# Fitting a nanobody to ketohydroxyglutarate aldolase

How does a binder grip a surface made largely of alanine, valine and proline, with charged residues close by? Small nonpolar side chains offer little to wrap around, while charges are costly to bury without a partner. That is the problem posed by this site on ketohydroxyglutarate aldolase from Actinophytocola sp.

The target sequence, possibly one domain of the enzyme: MVGQDWSRLPDQSRRSGVEHVLVSVADEALAEMSAVVDALRRAGLAVTEVLPSVGVVTGTVDSDTMPSLSAVPGVLAVEPDRGIQLPPPDSPVQ

The starting binder, a 113-residue nanobody: EVQLVESGGGVVQPGGSLRLSCVASRILSDDDVMAWYRQTPGNQRDWLATIFDPEYIVYADSVKGRFTVSRDNAKNTVYLQMNSLRPEDTALYYCRDEPDKYWGQGTLVTVSS

Predicted complex (target, then binder):
């Protein structure tokens, strides 16, 4: 519509972000942890550590790919570790 | 580096349909995770769908039931079938080979009466 400048988007050099992320795996998927990790890796996660007893996978990923990581079967949440201080909304809703 | 070319955009009326194509410069296989996004100026890119393999495709809630992703590896192509289009679907649409490739030009979809 008016005021929209489609020529400014996307910027081919703007993506600079490698994000450190913490991926939480849902309890019902813990038995399939290796399959979840494999799917995360195929979706672009460079895995740093797998903590199967607590259902956590850490690693690095391009910031634009975070929604695809969240879509992996068995993933409960993807949280940026670096610079993000937003815990799960435990306080306001619990 | 992989080149992805989106096509099939155009102007349609509300309720209409379009099928977008994303042609890759390399052979695609079931190991390739492909995604569709869209963007309007001044906004972040909206994730629409990711195809992990032929049997597992996940959609954003805003398009679930209206958009369908498919892949034809023999043609190195991923498709986005868009049905029941609404004015808020007006955007520049992109496909992406994970992970962090440069974004191409996209294909413009305008839904307008």
């Amino acid at each position: 519509m008016v005021g929209q400048d489609w020529s400014r988007l996307p910027d081919q050099s703007r993506r600079s972000g490698v994000e450190h992320v913490l991926v939480s795996v849902a309890d019902e998927a813990l038995a399939e942890m290796s399959a979840v990790v494999d799917a995360l890796r195929r979706a672009g996660l460079a895995v740093t550590e797998v903590l199967p007893s607590v259902g956590v996978v850490t690693g690095t990923v391009d910031s634009d790919t975070m929604p695809s990581l969240s879509a992996v079967p068995g993933v409960l949440a993807v949280e940026p570790d670096r610079g993000i201080q937003l815990p799960p909304p435990d306080s306001p809703v619990q | 580096e992989v080149q992805l070319v989106e096509s099939g955009g155009g102007v349609v009326q509300p309720g209409g349909s379009l099928r977008l194509s994303c042609v890759a410069s390399r052979i695609l296989s079931d190991d390739d995770v492909m995604a569709w996004y869209r963007q309007t100026p001044g906004n972040q890119r909206d994730w629409l769908a990711t195809i992990f393999d032929p049997e597992y495709i996940v959609y954003a809630d805003s398009v679930k039931g209206r958009f369908t992703v498919s892949r034809d590896n023999a043609k190195n192509t991923v498709y986005l079938q868009m049905n029941s289009l609404r004015p808020e679907d007006t955007a520049l649409y992109y496909c992406r080979d994970e992970p962090d490739k440069y974004w191409g030009q996209g294909t413009l979809v305008t839904v307008s009466s």

Residues are numbered sequentially along each chain, without an antibody numbering scheme. All structures and changes in binding here come from computation, and none has been measured.

At the start, the binder's CDR2 lies against target A71, V72 and P73, its CDR1 meets target R42 and A43, and its CDR3 reaches target D62 and D64. Its framework also covers the target's N-terminal loop. Every substitution is made in the binder, and each variant is compared with its parent, the best design so far.

## F52L

In CDR2, F52 rests against target A71 and V72, and its backbone hydrogen-bonds to target R42. What happens when leucine replaces the ring?

Prediction: Stability is essentially unchanged, so the parent stays. L52 contacts target V72 and P73 but loses the hydrogen bond, and binder W47 leaves target A71. The gains and losses may cancel.

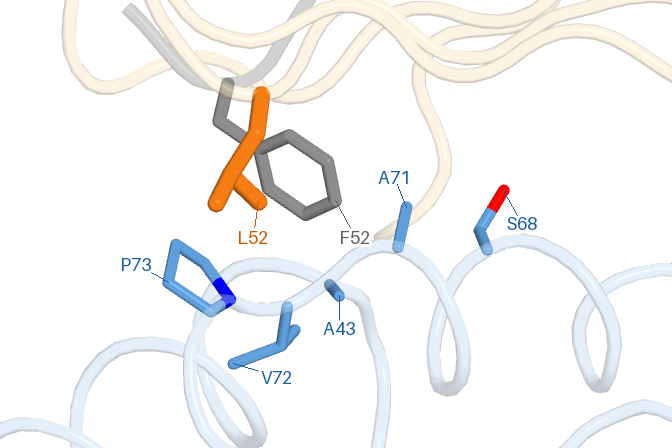
F52L beside target A71, V72 and P73, with the old side chain gray, the new one orange and target residues blue. Only one of the repeated predictions is pictured each time, with dashes for its possible hydrogen bonds; a bond that most other predictions lack is treated as absent in the text.

## P99L

CDR3's P99 only grazes target G44. Can leucine make more of this position?

Prediction: Leucine destabilizes the complex and is dropped. The variant cannot be placed reliably, so contacts offer no explanation. Proline may help hold the loop's shape.

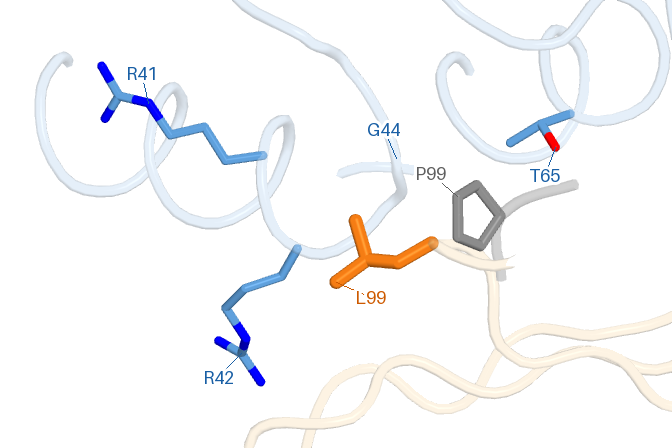
P99L near target R42, G44 and T65.

## V58L

V58, in CDR2, touches target A71. Does an extra carbon help or hinder?

Prediction: V58L stabilizes the complex and becomes the parent. L58 reaches both A71 and V72 on the target, suggesting that the longer chain covers this nonpolar patch better. Nearby, binder W47 moves from target P67 to S68, and binder T50 loses its hydrogen bond to S68.

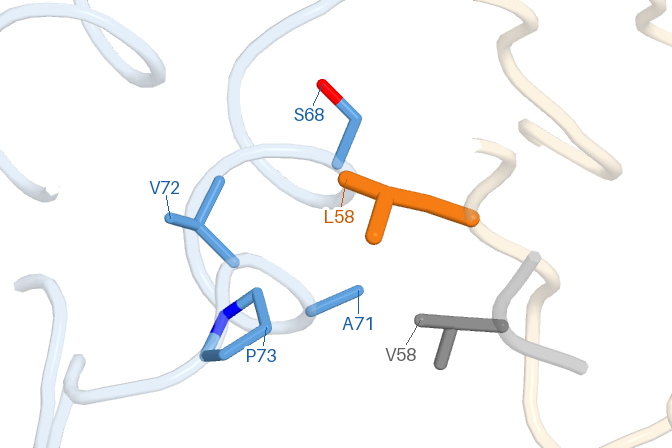
V58L with target A71, V72 and P73.

## F52L with L58 present

In this parent, F52 lies against target R42 and A43, keeping its backbone hydrogen bond. How does leucine fare in these surroundings?

Prediction: The substitution stabilizes the complex and is carried forward. L52 keeps those contacts, and binder W47 regains target P67. A smaller side chain may let its neighbors settle. A substitution that was neutral earlier can evidently matter once the local packing changes.

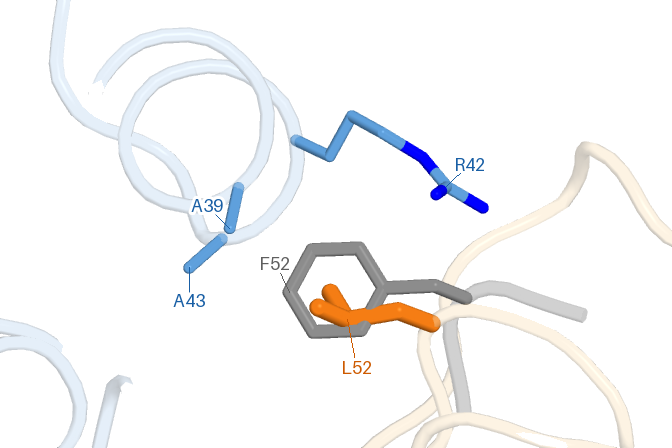
F52L with target A39, R42 and A43.

## L58P

L58 spans target A71 and V72. Can proline do the same job?

Prediction: The complex is strongly destabilized, and L58 stays. P58 reaches only A71, the binder shifts, and binder D53 loses a salt bridge to target R42. Proline is shorter and lacks a backbone NH, so it may compromise both packing and the local fold.

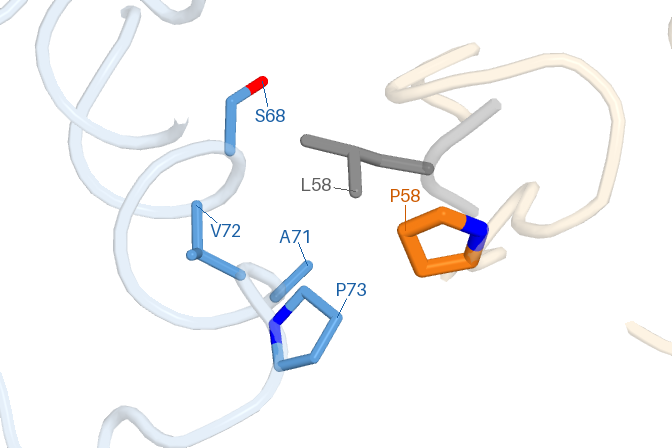
L58P near target S68, A71 and V72.

## L52A/Y59D

L52 sits against target R42 and A43, while CDR2's Y59 brushes target A71. What follows from shrinking one and making the other acidic?

Prediction: The pair severely destabilizes the complex and is discarded. No dependable binding geometry emerges. Lost packing at 52 is plausible, but the two effects cannot be separated.

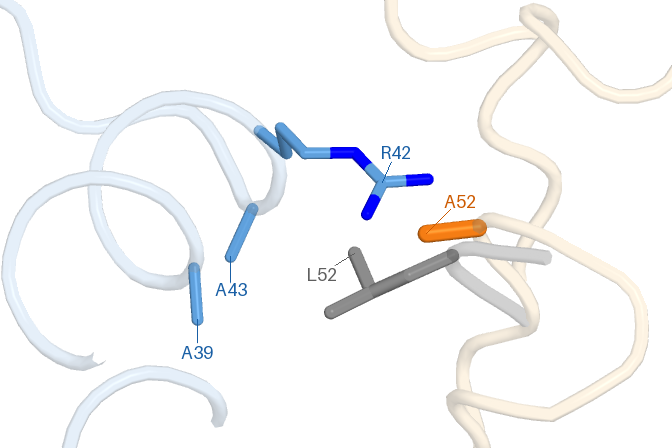
L52A near target R42 and A43, with the variant laid onto the earlier design's pose.

## Y59G

Y59 makes only that glancing contact with target A71. Does its side chain matter?

Prediction: Glycine leaves stability about where it was, and the parent is retained. G59 still skims A71, suggesting that the ring contributes little.

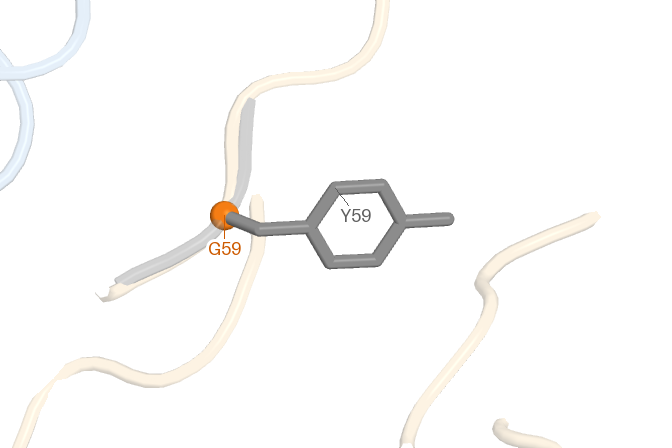
Y59G, with no target residue close enough to be drawn.

## Y56A/Y59E

CDR2's Y56 contacts target A39 and P73, and Y59 lies at the edge of target A71. How do alanine and glutamate compare?

Prediction: Together they destabilize the complex and are not kept. A56 holds only P73, and E59 finds no lasting partner. The binder shifts, breaking the hydrogen bond from its L52 to target R42. Either the smaller side chain or the added charge could be responsible.

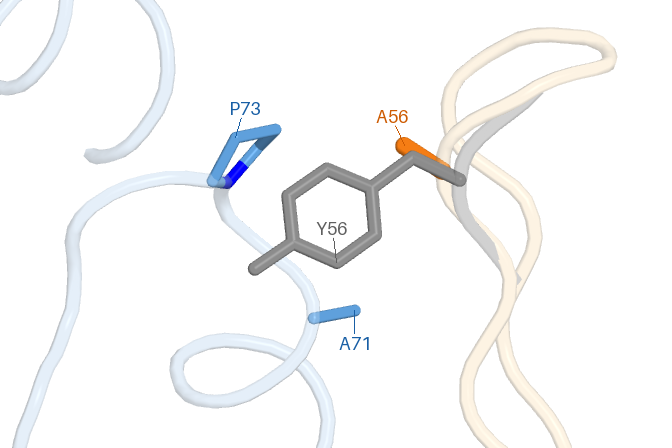
Y56A near target A71 and P73, with the old binder laid onto the new pose.

## L52Y

L52 nestles against target R42 and A43, with a backbone hydrogen bond to R42. What would tyrosine do here?

Prediction: Tyrosine causes a large destabilization, so L52 remains. The contacts are unchanged and do not explain it. Since phenylalanine also trails leucine once L58 is present, aromatic bulk may fit poorly.

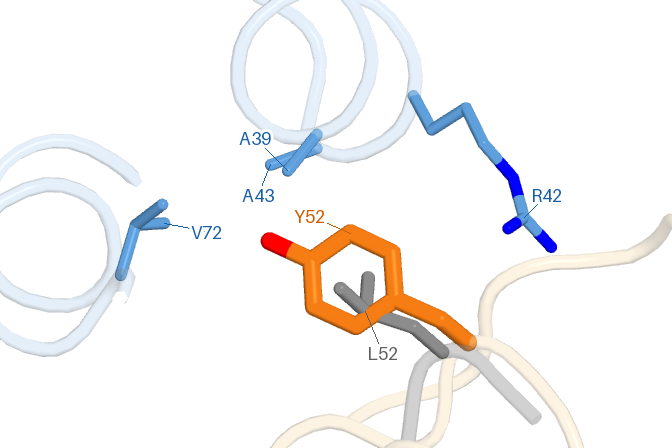
L52Y with target A39, R42 and A43.

## L52A/D100K

L52 contacts target R42 and A43, whereas CDR3's D100 has no consistent partner. What if trimming the leucine accompanies a charge reversal?

Prediction: This variant greatly destabilizes the complex and is set aside. Its placement is uncertain. Both variants containing L52A fare similarly, which casts suspicion on alanine, although neither isolates it.

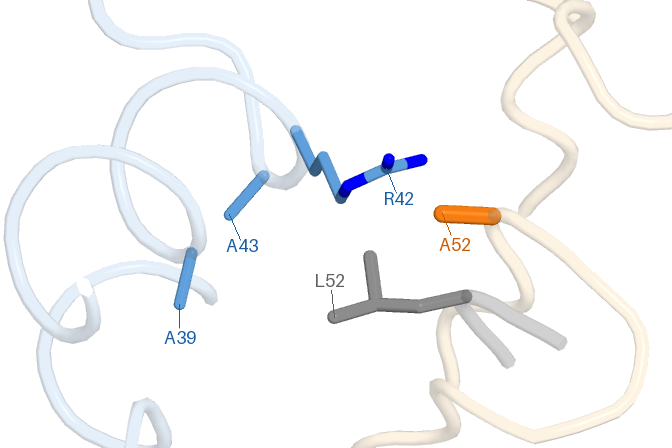
L52A with target A39, R42 and A43.

## L52D

L52 offers a nonpolar side chain to target R42 and A43. How does a negative charge compare?

Prediction: Aspartate neither stabilizes nor destabilizes the complex appreciably, and the parent stands. D52 forms a salt bridge with R42, giving up the backbone hydrogen bond and the A43 contact. Binder Y56 gains hydrogen bonds to the backbone of target A39 and A43. These polar gains may just repay the lost contacts and the cost of shedding water.

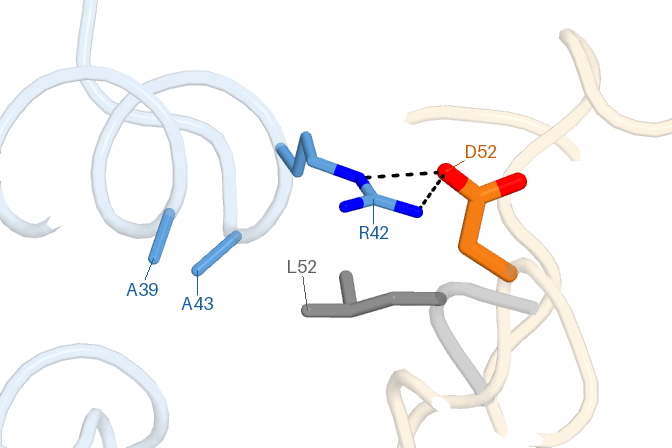
L52D beside target A39, R42 and A43.

## T50Y

T50, in CDR2, makes only slight contact with target S68. Can a large side chain build on that?

Prediction: T50Y sharply destabilizes the complex and goes no further. With no trustworthy model of the bound state, crowding is only a guess.

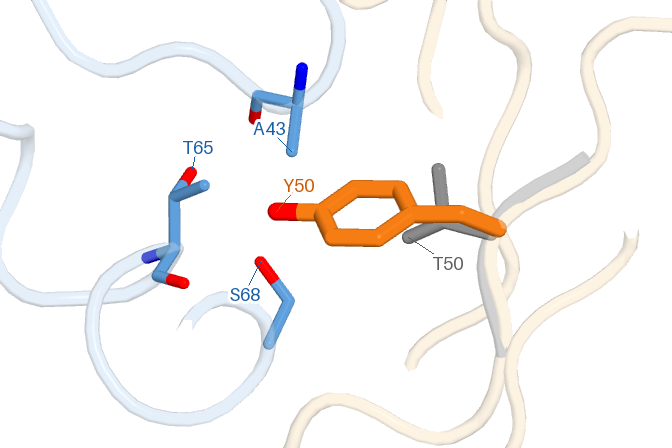
T50Y near target A43, T65 and S68, with the variant laid onto the earlier design's pose.

## Y56L

Y56 leans on target A39 and P73. What does leucine make of this spot?

Prediction: Leucine stabilizes the complex, giving a new parent. L56 keeps P73, loses A39 and adds nothing, so the contacts do not account for the gain. A medium-sized aliphatic chain may simply suit the proline ring.

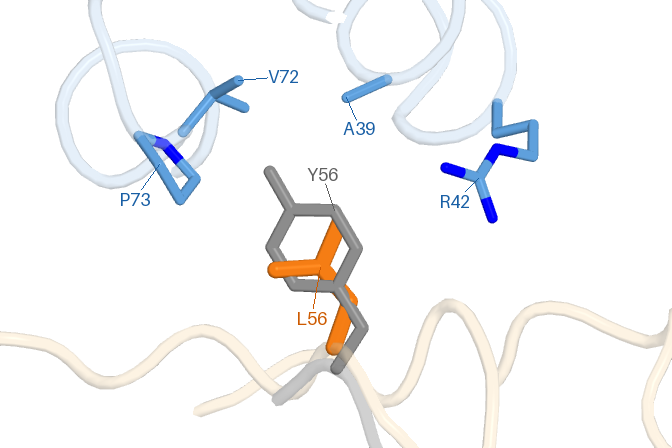
Y56L with target A39, V72 and P73.

## L58K

L58 covers target A71 and V72. Can lysine, with its long chain and charged tip, stand in?

Prediction: A large destabilization follows, and leucine is retained. K58 touches target S70 and A71 and hydrogen-bonds to the S70 backbone, but leaves V72. Binder W47 also loses target S68 and A71. The polar bond seems a poor trade for that packing.

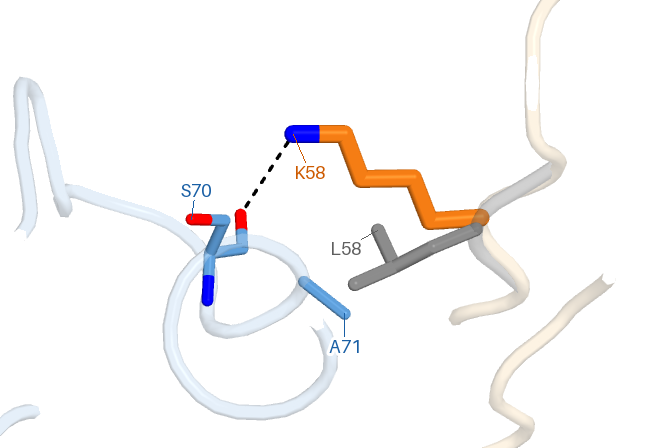
L58K near target S70 and A71, with the old binder laid onto the new pose.

## E98I/D100R

In CDR3, E98 hydrogen-bonds to target T65, and D100 has no regular contact. What comes of replacing both acids?

Prediction: The pair stabilizes the complex and is carried forward. I98 lightly touches target R42, A43, G44 and T65, while R100 has no settled partner. Neither can be credited alone. A more positive loop might suit target D62 and D64, though the contacts do not show this.

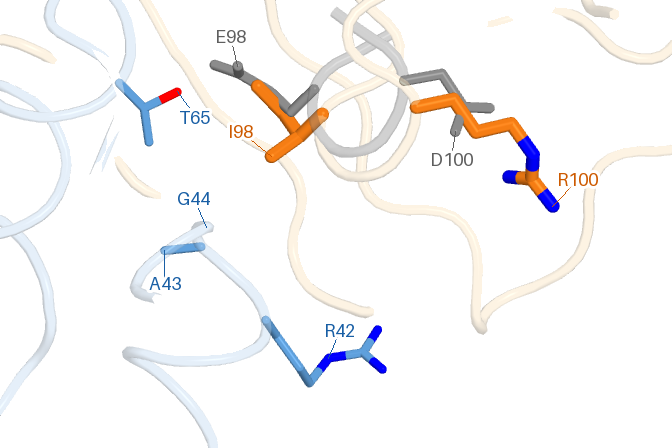
E98I/D100R near target R42, A43, G44 and T65.

## D31R

CDR1's D31 just reaches target R42. Does reversing its charge matter?

Prediction: The complex is about as stable as before, so D31 stays. R31 makes no persistent contact, and probably avoids repulsion by facing solvent.

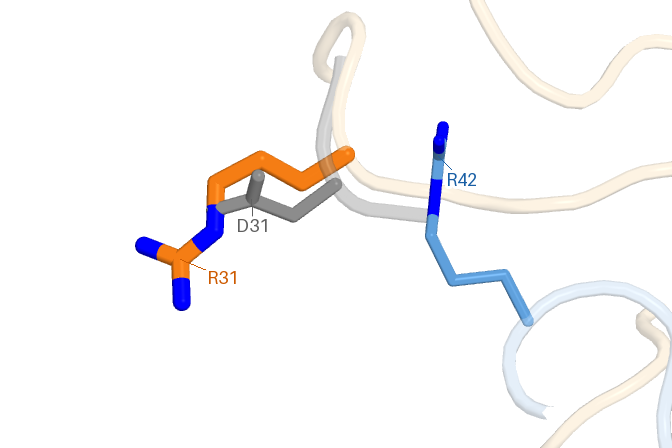
D31R near target R42.

## D31Q

D31 remains at the fringe of target R42. What about a neutral amide?

Prediction: Stability hardly changes, and the parent is kept. Q31 gains a backbone hydrogen bond to R42, but such an exposed bond may merely replace one with water.

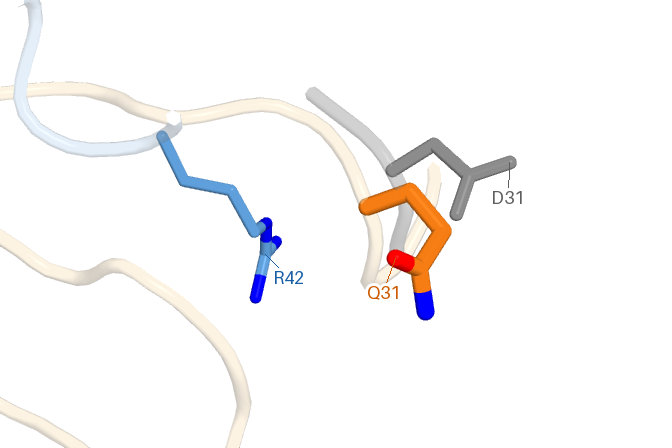
D31Q with target R42.

## D31E/T50I

D31 and T50 make faint contact with target R42 and S68, respectively. How do two larger side chains fare?

Prediction: They strongly destabilize the complex and are dropped. The E31 backbone hydrogen-bonds to R42, I50 meets target A43, and binder Y37 switches its hydrogen bond from target D64 to T65. Position 31 tolerates other changes and T50Y fares poorly, so T50I is the likelier cause, though it is not tested alone.

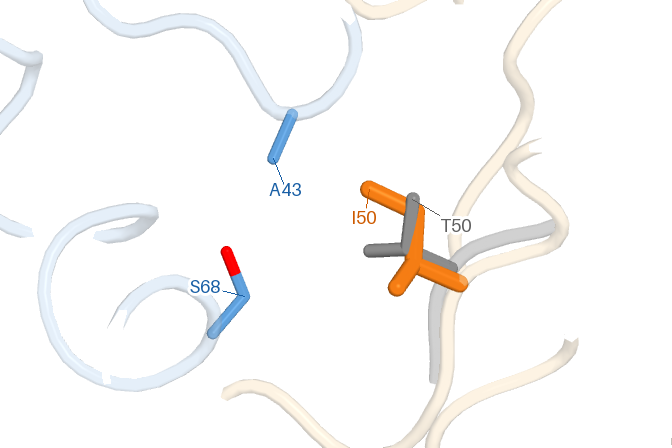
T50I with target A43 and S68.

## V33L

CDR1's V33 rests on target R42. What does the extra carbon do here?

Prediction: The complex is greatly destabilized, and V33 stays. L33 still touches R42, while distant framework contacts around target L9 rearrange. The contacts give no clear cause, but leucine may nudge the binder out of position.

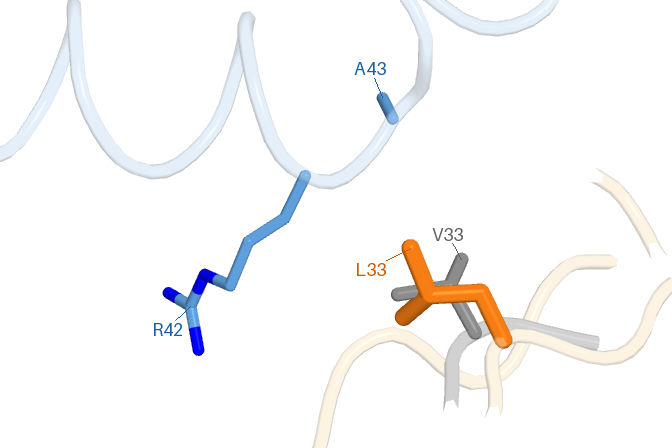
V33L beside target R42 and A43.

## The resulting design

The best design carries F52L/Y56L/V58L/E98I/D100R. Together these are predicted to stabilize the complex greatly relative to the start, and its interface is modelled with confidence.

Its sequence: EVQLVESGGGVVQPGGSLRLSCVASRILSDDDVMAWYRQTPGNQRDWLATILDPELILYADSVKGRFTVSRDNAKNTVYLQMNSLRPEDTALYYCRDIPRKYWGQGTLVTVSS

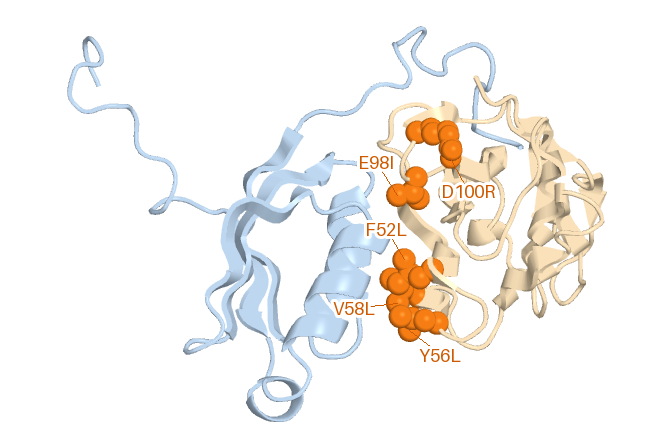
The final complex, with the target pale blue, the binder pale orange and side chains that differ from the start as orange spheres.

## What this target wants

The predictions favor medium-sized aliphatic side chains in CDR2: binder L52 against target R42 and A43, L56 against P73, and L58 across A71 and V72. Aspartate is a comparable alternative at 52, where it pairs with R42. They also favor I98 and R100 together in place of the CDR3 acids.

Other modelled contacts come from binder residues that are never varied. W47 covers target P67, S68 and A71. R96 and K101 form salt bridges with target D62, while R45, Y37 and W103 engage target D64. P41, L92 and L108 meet target W6.

The predictions argue against aromatics at binder position 52 once L58 is present, proline or lysine at 58, and probably alanine at 52. They favor keeping V33 and T50 small and retaining P99. Positions 31 and 59 tolerate the single substitutions tried. Across this site, a close fit appears to matter more for predicted binding than added bulk or an extra hydrogen bond.